The target is a MarR family DNA-binding transcriptional regulator from the Terrabacteria group. The site is a largely nonpolar patch of helix, strand and loop, and the binder is a 120-residue nanobody (VHH).

Target sequence: MLVSEAVYALGQRGVPATVNAIAHEIGIDQSGASRLIKSATAAGYVVMAASAADGRLREASLTLAGRTMLDQAHRWQEEIFDQLTTGWSEKKRRDFQQAMTDLMDRSYAMEA

Starting nanobody: QVQLQESGGGLVQPGGSLRLSCAASGSISSIFFWGWYRQAPGKQREQVATILLSGIGFYADSVKGRFTISRDNAKNTVYLQMNSLKPEDTAVYYCNAYVVLLDGDGELSWGQGTQVTVSS

The two are predicted to dock like this:
């Protein structure tokens, strides 16, 4: 789940999902990221392949299985959020979600 | 060392069917999952289907309901049954597999590809 989430997030930003990029995204060292990537690969959620831009660079991508599982997890999280925010206006929900996104983006910028 | 070889490609009319096979050979302990990919001229390679060790298959939206992935573990072979073929399905089809070797290491291996052409 953590690795699949990281690969997805890096892809949304156009950043190659190298072991180093995934480690930074999760907030762990490279050896820890390598172990999690191996587990996700063995489960069939992630594959590592040579980058088209640089054949010496290896980057991760989600399999169809990994994308499906991630999409289901996101839908479940959205359902829980909707239940927890019962009575909130649509504007309040969007403002809260945007604020959380902004905070996460600032956190990543501080780590760079 | 592991080698994957695709077969079953060819020329078919729209609405027709083809069955692709991909057999793995070499020093194999097990195969955790297989995938089918395709690449049309001038386009990026795309995922078509994935099948896990459990036998559960996953499909791209463009092929759901028309294609079926299956595996025969005794033969170290994956299949792609392609029905109701459309000209848009024309591509070189590649298999891959995550293979666990006899020494316990896992590696991703790719086939060389087989041409599928759907035209009148």
């Amino acid at each position: 789940m953590l690795v699949s989430e990281a690969v997805y997030a890096l892809g949304q930003r156009g950043v190659p999902a190298t072991v180093n990029a995934i480690a930074h995204e999760i907030g762990i060292d490279q050896s820890g990221a390598s172990r999690l990537i191996k587990s996700a690969t063995a489960a069939g959620y992630v594959v590592m392949a040579a980058s088209a831009a640089d054949g010496r660079l290896r980057e991760a991508s989600l399999t169809l299985a990994g994308r499906t599982m991630l999409d289901q997890a996101h839908r479940w999280q959205e359902e829980i959020f909707d239940q927890l925010t019962t009575g909130w206006s649509e504007k309040k929900r969007r403002d809260f979600q945007q604020a959380m996104t902004d905070l996460m983006d600032r956190s990543y910028a501080m780590e760079a | 060392q592991v080698q994957l070889q695709e077969s079953g490609g060819g020329l078919v009319q729209p609405g027709g069917s083809l069955r692709l096979s991909c057999a793995a050979s070499g020093s194999i302990s097990s195969i955790f999952f297989w995938g089918w990919y395709r690449q049309a001229p001038g386009k990026q390679r795309e995922q078509v289907a994935t099948i896990l060790l459990s036998g559960i298959g996953f499909y791209a939206d463009s092929v759901k309901g028309r294609f079926t992935i299956s595996r025969d573990n005794a033969k170290n072979t994956v299949y792609l049954q392609m029905n109701s073929l459309k000209p848009e399905d024309t591509a070189v089809y590649y298999c891959n597999a995550y293979v666990v070797l006899l020494d316990g290491d896992g590696e991703l291996s790719w086939g060389q590809g087989t041409q599928v052409t759907v035209s009148s």

All structures and binding effects here are computed predictions, not experimental findings. Numbering runs sequentially along each chain, without an antibody scheme.

At the start, the binder's CDR1 puts F32 against target A42 and F33 against target G44 and V47. In CDR2, L52 meets target G44 and A65, while F58 lies on the target helix at L64, A65 and T68. In CDR3, Y98 touches target T41 and A42, and L108 touches target V47. Framework Q47 hydrogen bonds to the target backbone at L62 and L64. Each step swaps binder residues in the best design so far, called the baseline.

## Step 1: F58Y and Y59R

Together, F58Y and Y59R underperform in silico. F58 rests on the target helix, whereas Y59 only grazes target L64. The variant has no reliable pose, so it is unclear whether the added hydroxyl or the added charge is responsible.

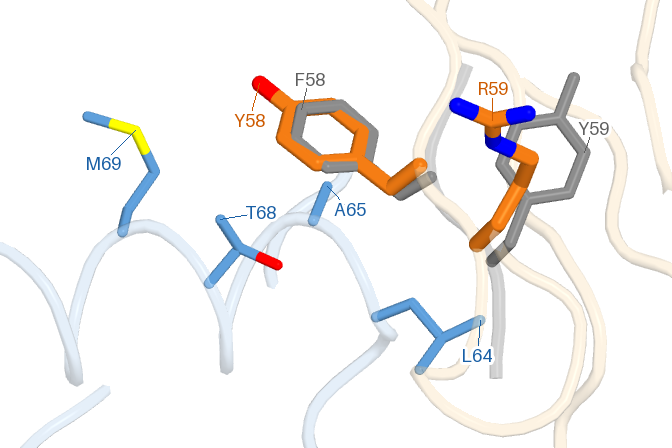
F58Y and Y59R near target L64, A65 and T68, with old side chains gray, new ones orange and target residues blue. Throughout, dashed lines are the polar contacts of just the one model drawn; the text follows the consensus of the predictions, so the two can differ.

## Step 2: F33V

F33V is predicted to boost binding and enters the baseline. Valine keeps the contact with target G44 and trades target V47 for T63. Elsewhere, binder F32 gains target T41, binder F58 gains target M69, and binder Y98 shifts from target A42 to V47. The smaller side chain may let its neighbors settle closer.

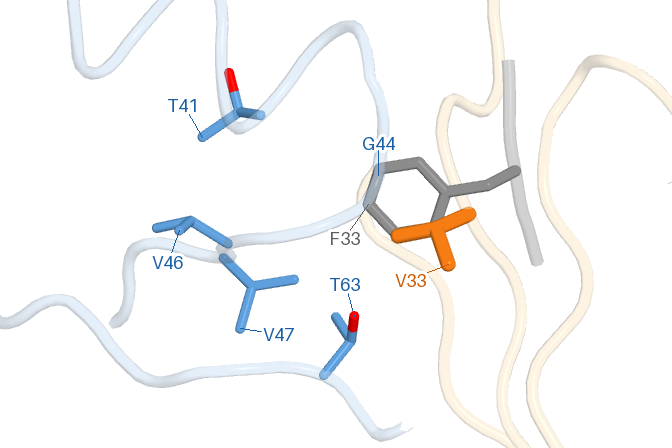
F33V beside target G44, V47 and T63.

## Step 3: Y98L and G106W

Combining Y98L with G106W is expected to hurt badly. In the baseline, Y98 lies against target T41, V47 and M48, and both it and the G106 backbone hydrogen bond to target R58. No dependable pose emerges. Leucine's lack of a polar group or tryptophan's bulk could each contribute.

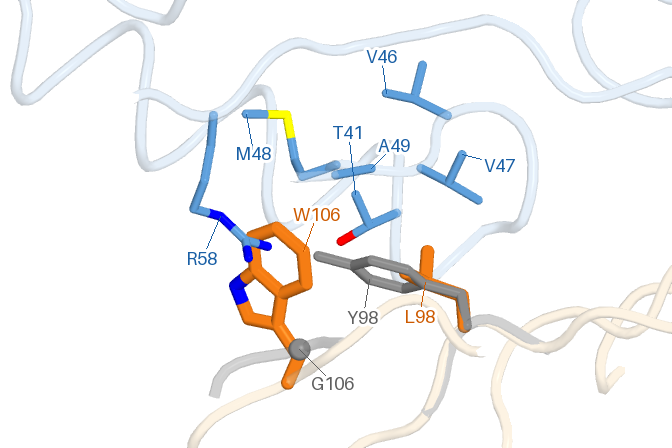
Y98L and G106W overlaid on the baseline pose, near target T41, V47, M48 and R58.

## Step 4: F32Y and F58D

With F32Y and F58D, the nanobody is far less likely to bind, by the model. F32 covers target T41 and A42, and F58 covers target L64, A65, T68 and M69. The new contacts are uncertain, but burying aspartate against that mostly nonpolar helix is plausibly costly.

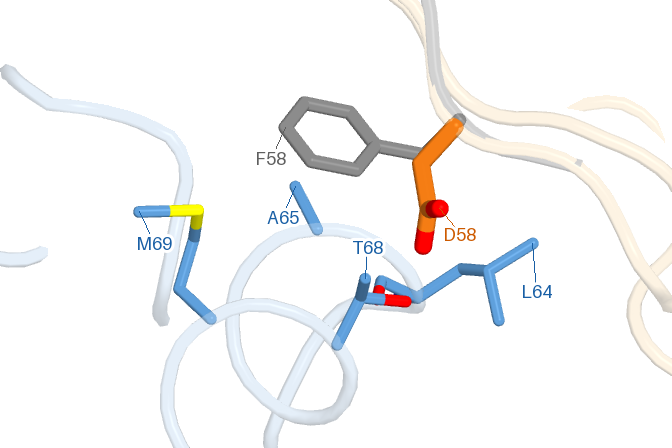
F58D overlaid on the baseline pose, near target L64, A65, T68 and M69.

## Step 5: F58I

F58I alone is computed to be strongly unfavorable. The phenyl ring spans the target helix from L64 to M69, while the isoleucine variant finds no convincing placement. Hydrophobicity is apparently not enough, and a flat ring may fit where a branched chain cannot.

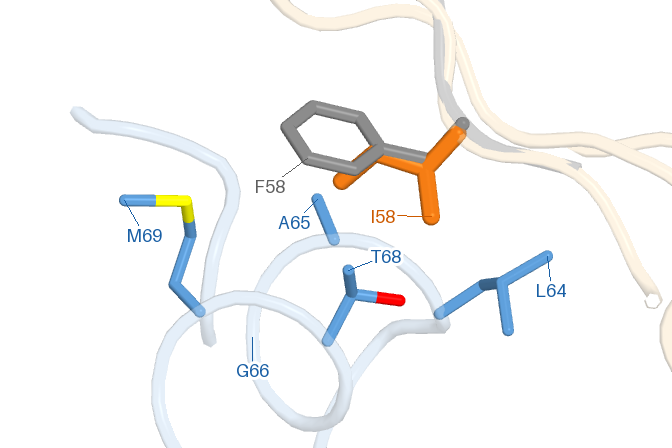
F58I overlaid on the baseline pose, near target L64, A65, T68 and M69.

## Step 6: G106E

G106E is predicted to diminish binding sharply. Glycine's backbone hydrogen bonds to target R58, and with glutamate the complex cannot be placed reliably. CDR3 may need glycine's flexibility or small size here.

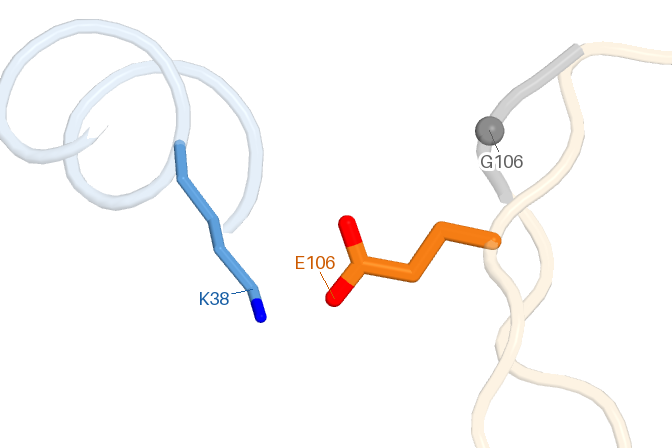
G106E shown with target K38.

## Step 7: L52F and Y98Q

The L52F and Y98Q pair underperforms by a wide margin in silico. L52 sits against target G44 and A65, where a larger ring might crowd, and glutamine removes the ring lying on target T41, V47 and M48. Without a trustworthy pose, this step alone cannot separate those effects.

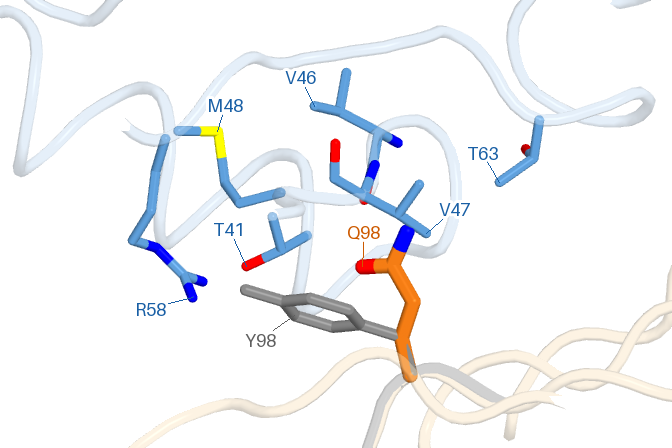
Y98Q overlaid on the baseline pose, near target T41, V47, M48 and R58.

## Step 8: F32L and L52R

Swapping in F32L and L52R is expected to hurt considerably. The baseline contacts, F32 with target T41 and A42 and L52 with target G44 and A65, give way to no clear arrangement. A long, charged arginine seems ill suited to that small nonpolar spot, though F32L may share the blame.

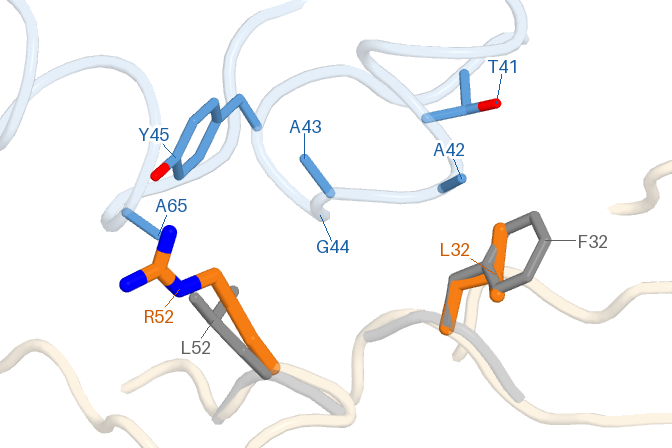
L52R and F32L overlaid on the baseline pose, near target T41, A42, G44 and A65.

## Step 9: L52V and Y98Q

L52V with Y98Q is computed to be roughly neutral, so the baseline stays. Valine keeps target G44 but loses A65, and binder V33 loses target T63. Glutamine still touches target T41 and V47, and hydrogen bonds to the target's M48 backbone instead of its R58. Only position 52 differs from step 7, which implicates phenylalanine in that loss.

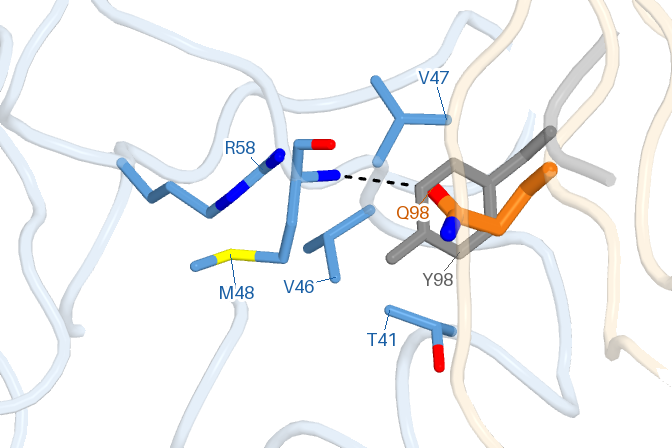
Y98Q beside target T41, V47, M48 and R58.

## Step 10: L52V and F58Y

The variant carrying L52V and F58Y outperforms the baseline in silico, and both swaps are kept. V52 touches only target G44, while Y58 holds target L64, A65 and T68 but not M69. Tyrosine preserves the flat ring, yet these reduced contacts do not explain the gain, and neither swap can claim it alone.

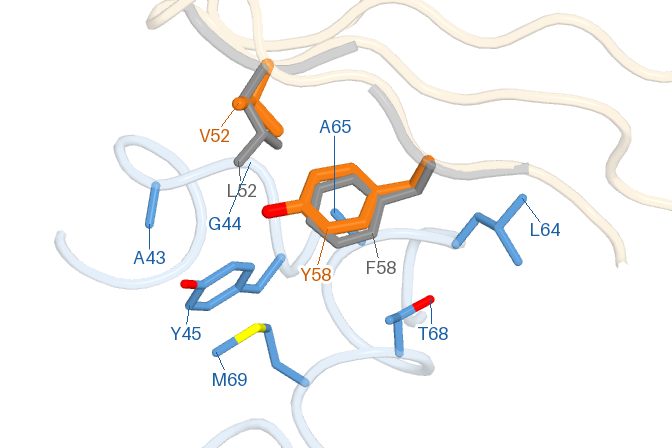
F58Y and L52V beside target G44, L64, A65 and T68.

## Step 11: Y59K

Y59K makes the nanobody much less likely to bind, by the model. Y59 merely brushes target L64, yet the lysine variant has no settled pose, so direct contacts explain little. The tyrosine may support CDR2's shape, which would also fit step 1.

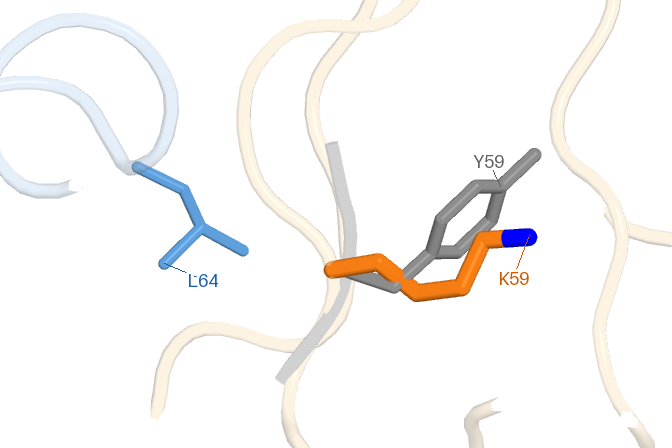
Y59K overlaid on the baseline pose, near target L64.

## Step 12: V33S and Y98L

V33S plus Y98L is predicted to diminish binding greatly. V33 sits on target G44 and T63, and Y98 bridges target T41, V47 and M48 while hydrogen bonding to target R58. No credible pose remains, perhaps because both swaps shrink the surface available for packing.

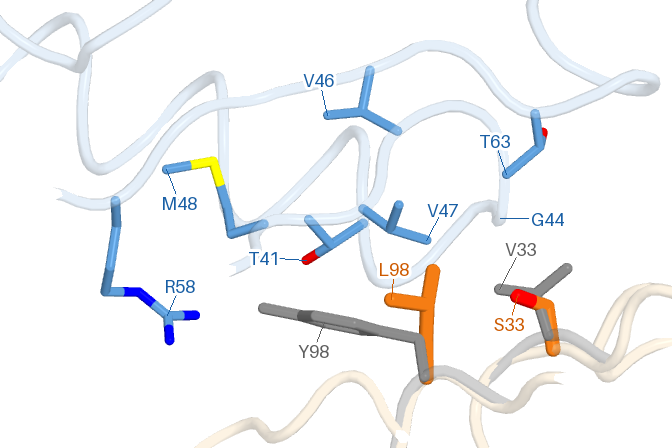
Y98L and V33S overlaid on the baseline pose, near target T41, G44, V47 and T63.

## Step 13: V33Y and Y58T

Pairing V33Y with Y58T is computed to be highly unfavorable. The variant's contacts are unresolved. Tyrosine restores bulk near target G44 and T63, and threonine removes the ring from the target helix, so either could disturb the fit.

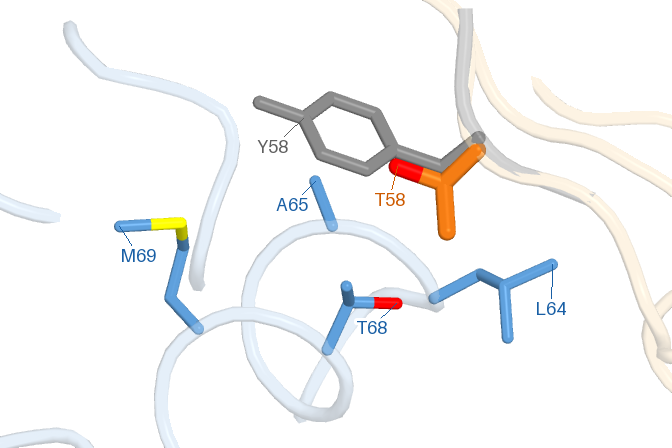
Y58T overlaid on the baseline pose, near target L64, A65 and T68.

## Step 14: Y58R and Y98P

Y58R and Y98P together underperform severely in silico. The rings on target L64, A65 and T68 and on target T41, V47 and M48 both go, and no reliable pose results. Proline may also distort the start of CDR3.

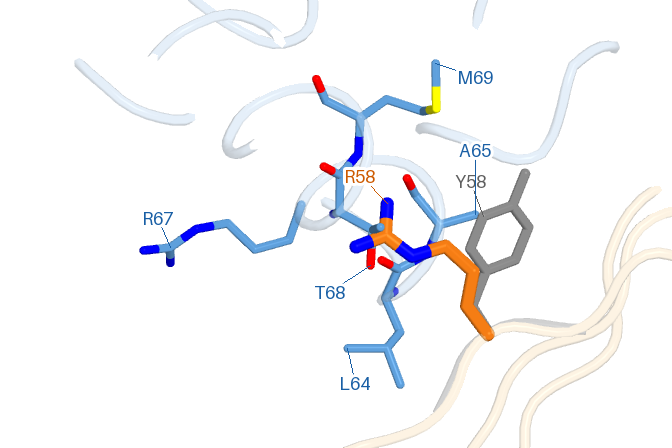
Y58R overlaid on the baseline pose, near target L64, A65 and T68.

## Step 15: F32S and L53K

F32S with L53K is expected to help, and both join the baseline. Serine keeps target A42 and replaces the ring's packing on target T41 with a hydrogen bond to its backbone. Binder D105 also gains a salt bridge with target K38. Position 53 has no persistent target contact before or after. The new polar contacts plausibly explain the gain, but the swaps are not tested separately.

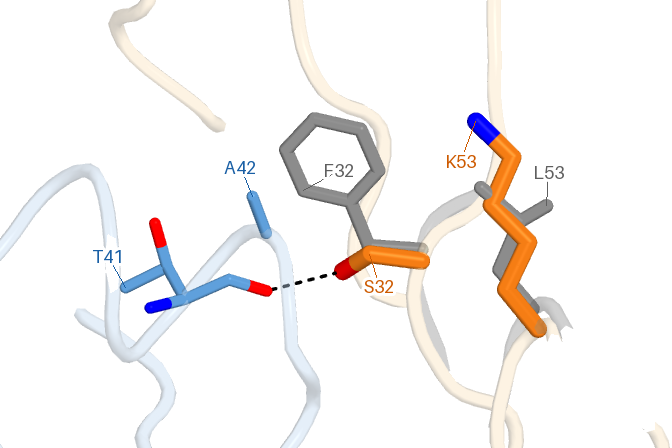
F32S and L53K shown with target T41 and A42.

## Step 16: S32Y and Y98K

Introducing S32Y and Y98K is predicted to diminish binding steeply. The serine that bonds to the backbone of target T41 is removed, and a charge replaces the ring on target T41, V47 and M48. Either might account for the absence of a well-defined pose.

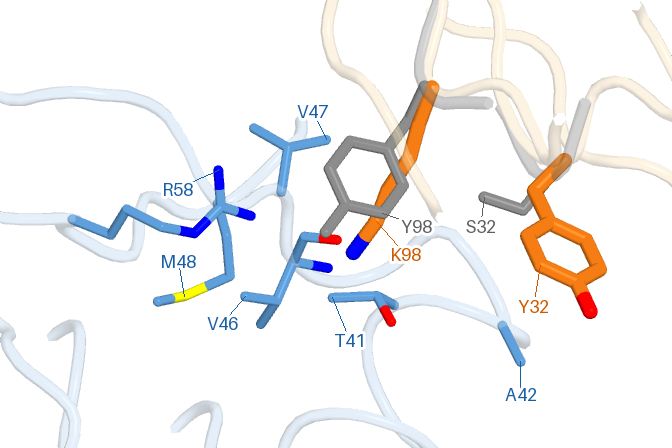
Y98K and S32Y overlaid on the baseline pose, near target T41, A42, V47 and M48.

## Step 17: Y58D

By the model, Y58D leaves the nanobody far less likely to bind. Tyrosine's contacts with target L64, A65 and T68 have no dependable replacement. This isolates the aspartate seen in step 4 and suggests that a small, charged group suits this helix poorly.

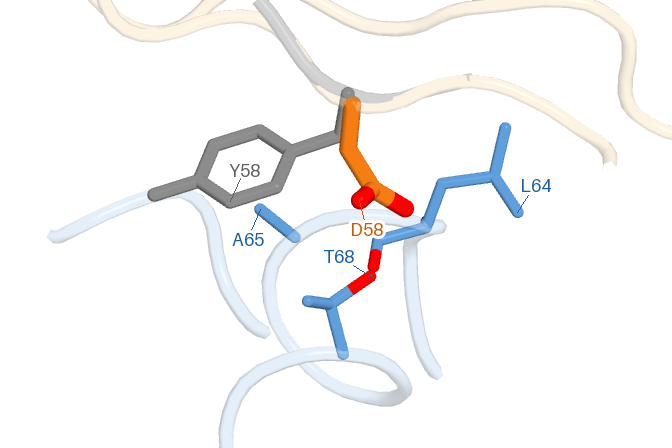
Y58D overlaid on the baseline pose, near target L64, A65 and T68.

## Step 18: Y98M

Y98M is computed to be unfavorable. Methionine touches target T41, V47 and M48 just as tyrosine does, so the contact partners do not explain the drop. A flexible chain may fill the space less well than a rigid ring.

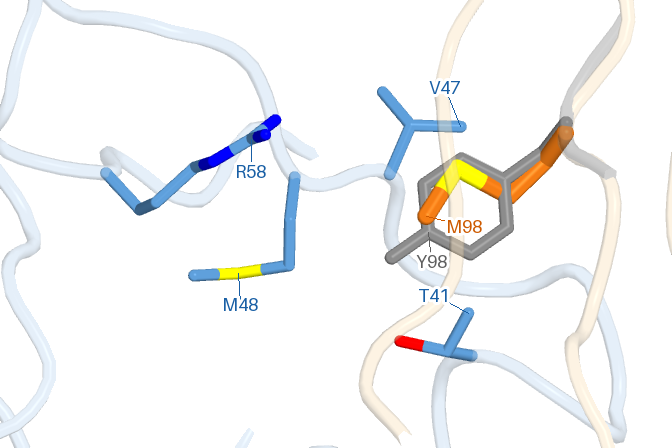
Y98M beside target T41, V47, M48 and R58.

## The resulting design

The best design comes from step 15 and carries F32S, F33V, L52V, L53K and F58Y. It far outperforms the start in silico, although its predicted interface is only moderately confident.

Final nanobody: QVQLQESGGGLVQPGGSLRLSCAASGSISSISVWGWYRQAPGKQREQVATIVKSGIGYYADSVKGRFTISRDNAKNTVYLQMNSLKPEDTAVYYCNAYVVLLDGDGELSWGQGTQVTVSS

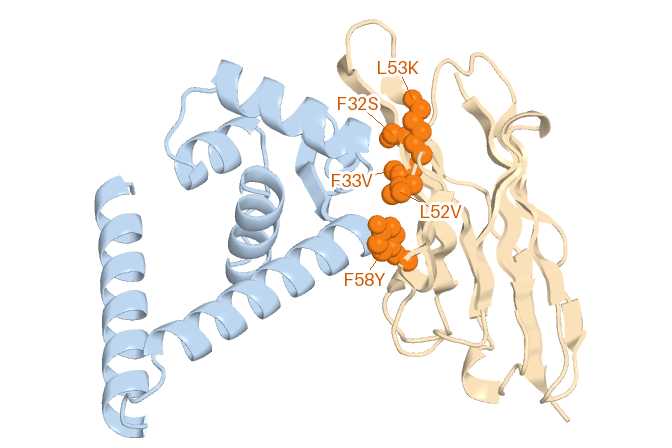
The final complex, with the target pale blue, the binder pale orange and side chains that differ from the start as orange spheres.

## What this target wants

The predictions favor an aromatic ring at binder position 58 against target L64, A65 and T68, and tyrosine at 98 across target T41, V47 and M48, although glutamine is tolerated there alongside L52V. Around these, they favor small side chains: valines at 33 and 52 against target G44, and serine at 32, tested with K53, bonding to the backbone of target T41.

Completing the modelled interface, binder Q47 bonds to the target backbone at L62 and L64, D105 pairs with target K38, the G106 backbone reaches target R58, and L108 rests on target V47 and A49. Of these, only G106 is varied.

Single swaps argue against isoleucine or aspartate at binder position 58, lysine at 59, methionine at 98 and glutamate at 106. The predictions also disfavor large rings at 33 and 52 and, with less certainty because the swaps are paired, arginine at 52 and leucine, proline or lysine at 98.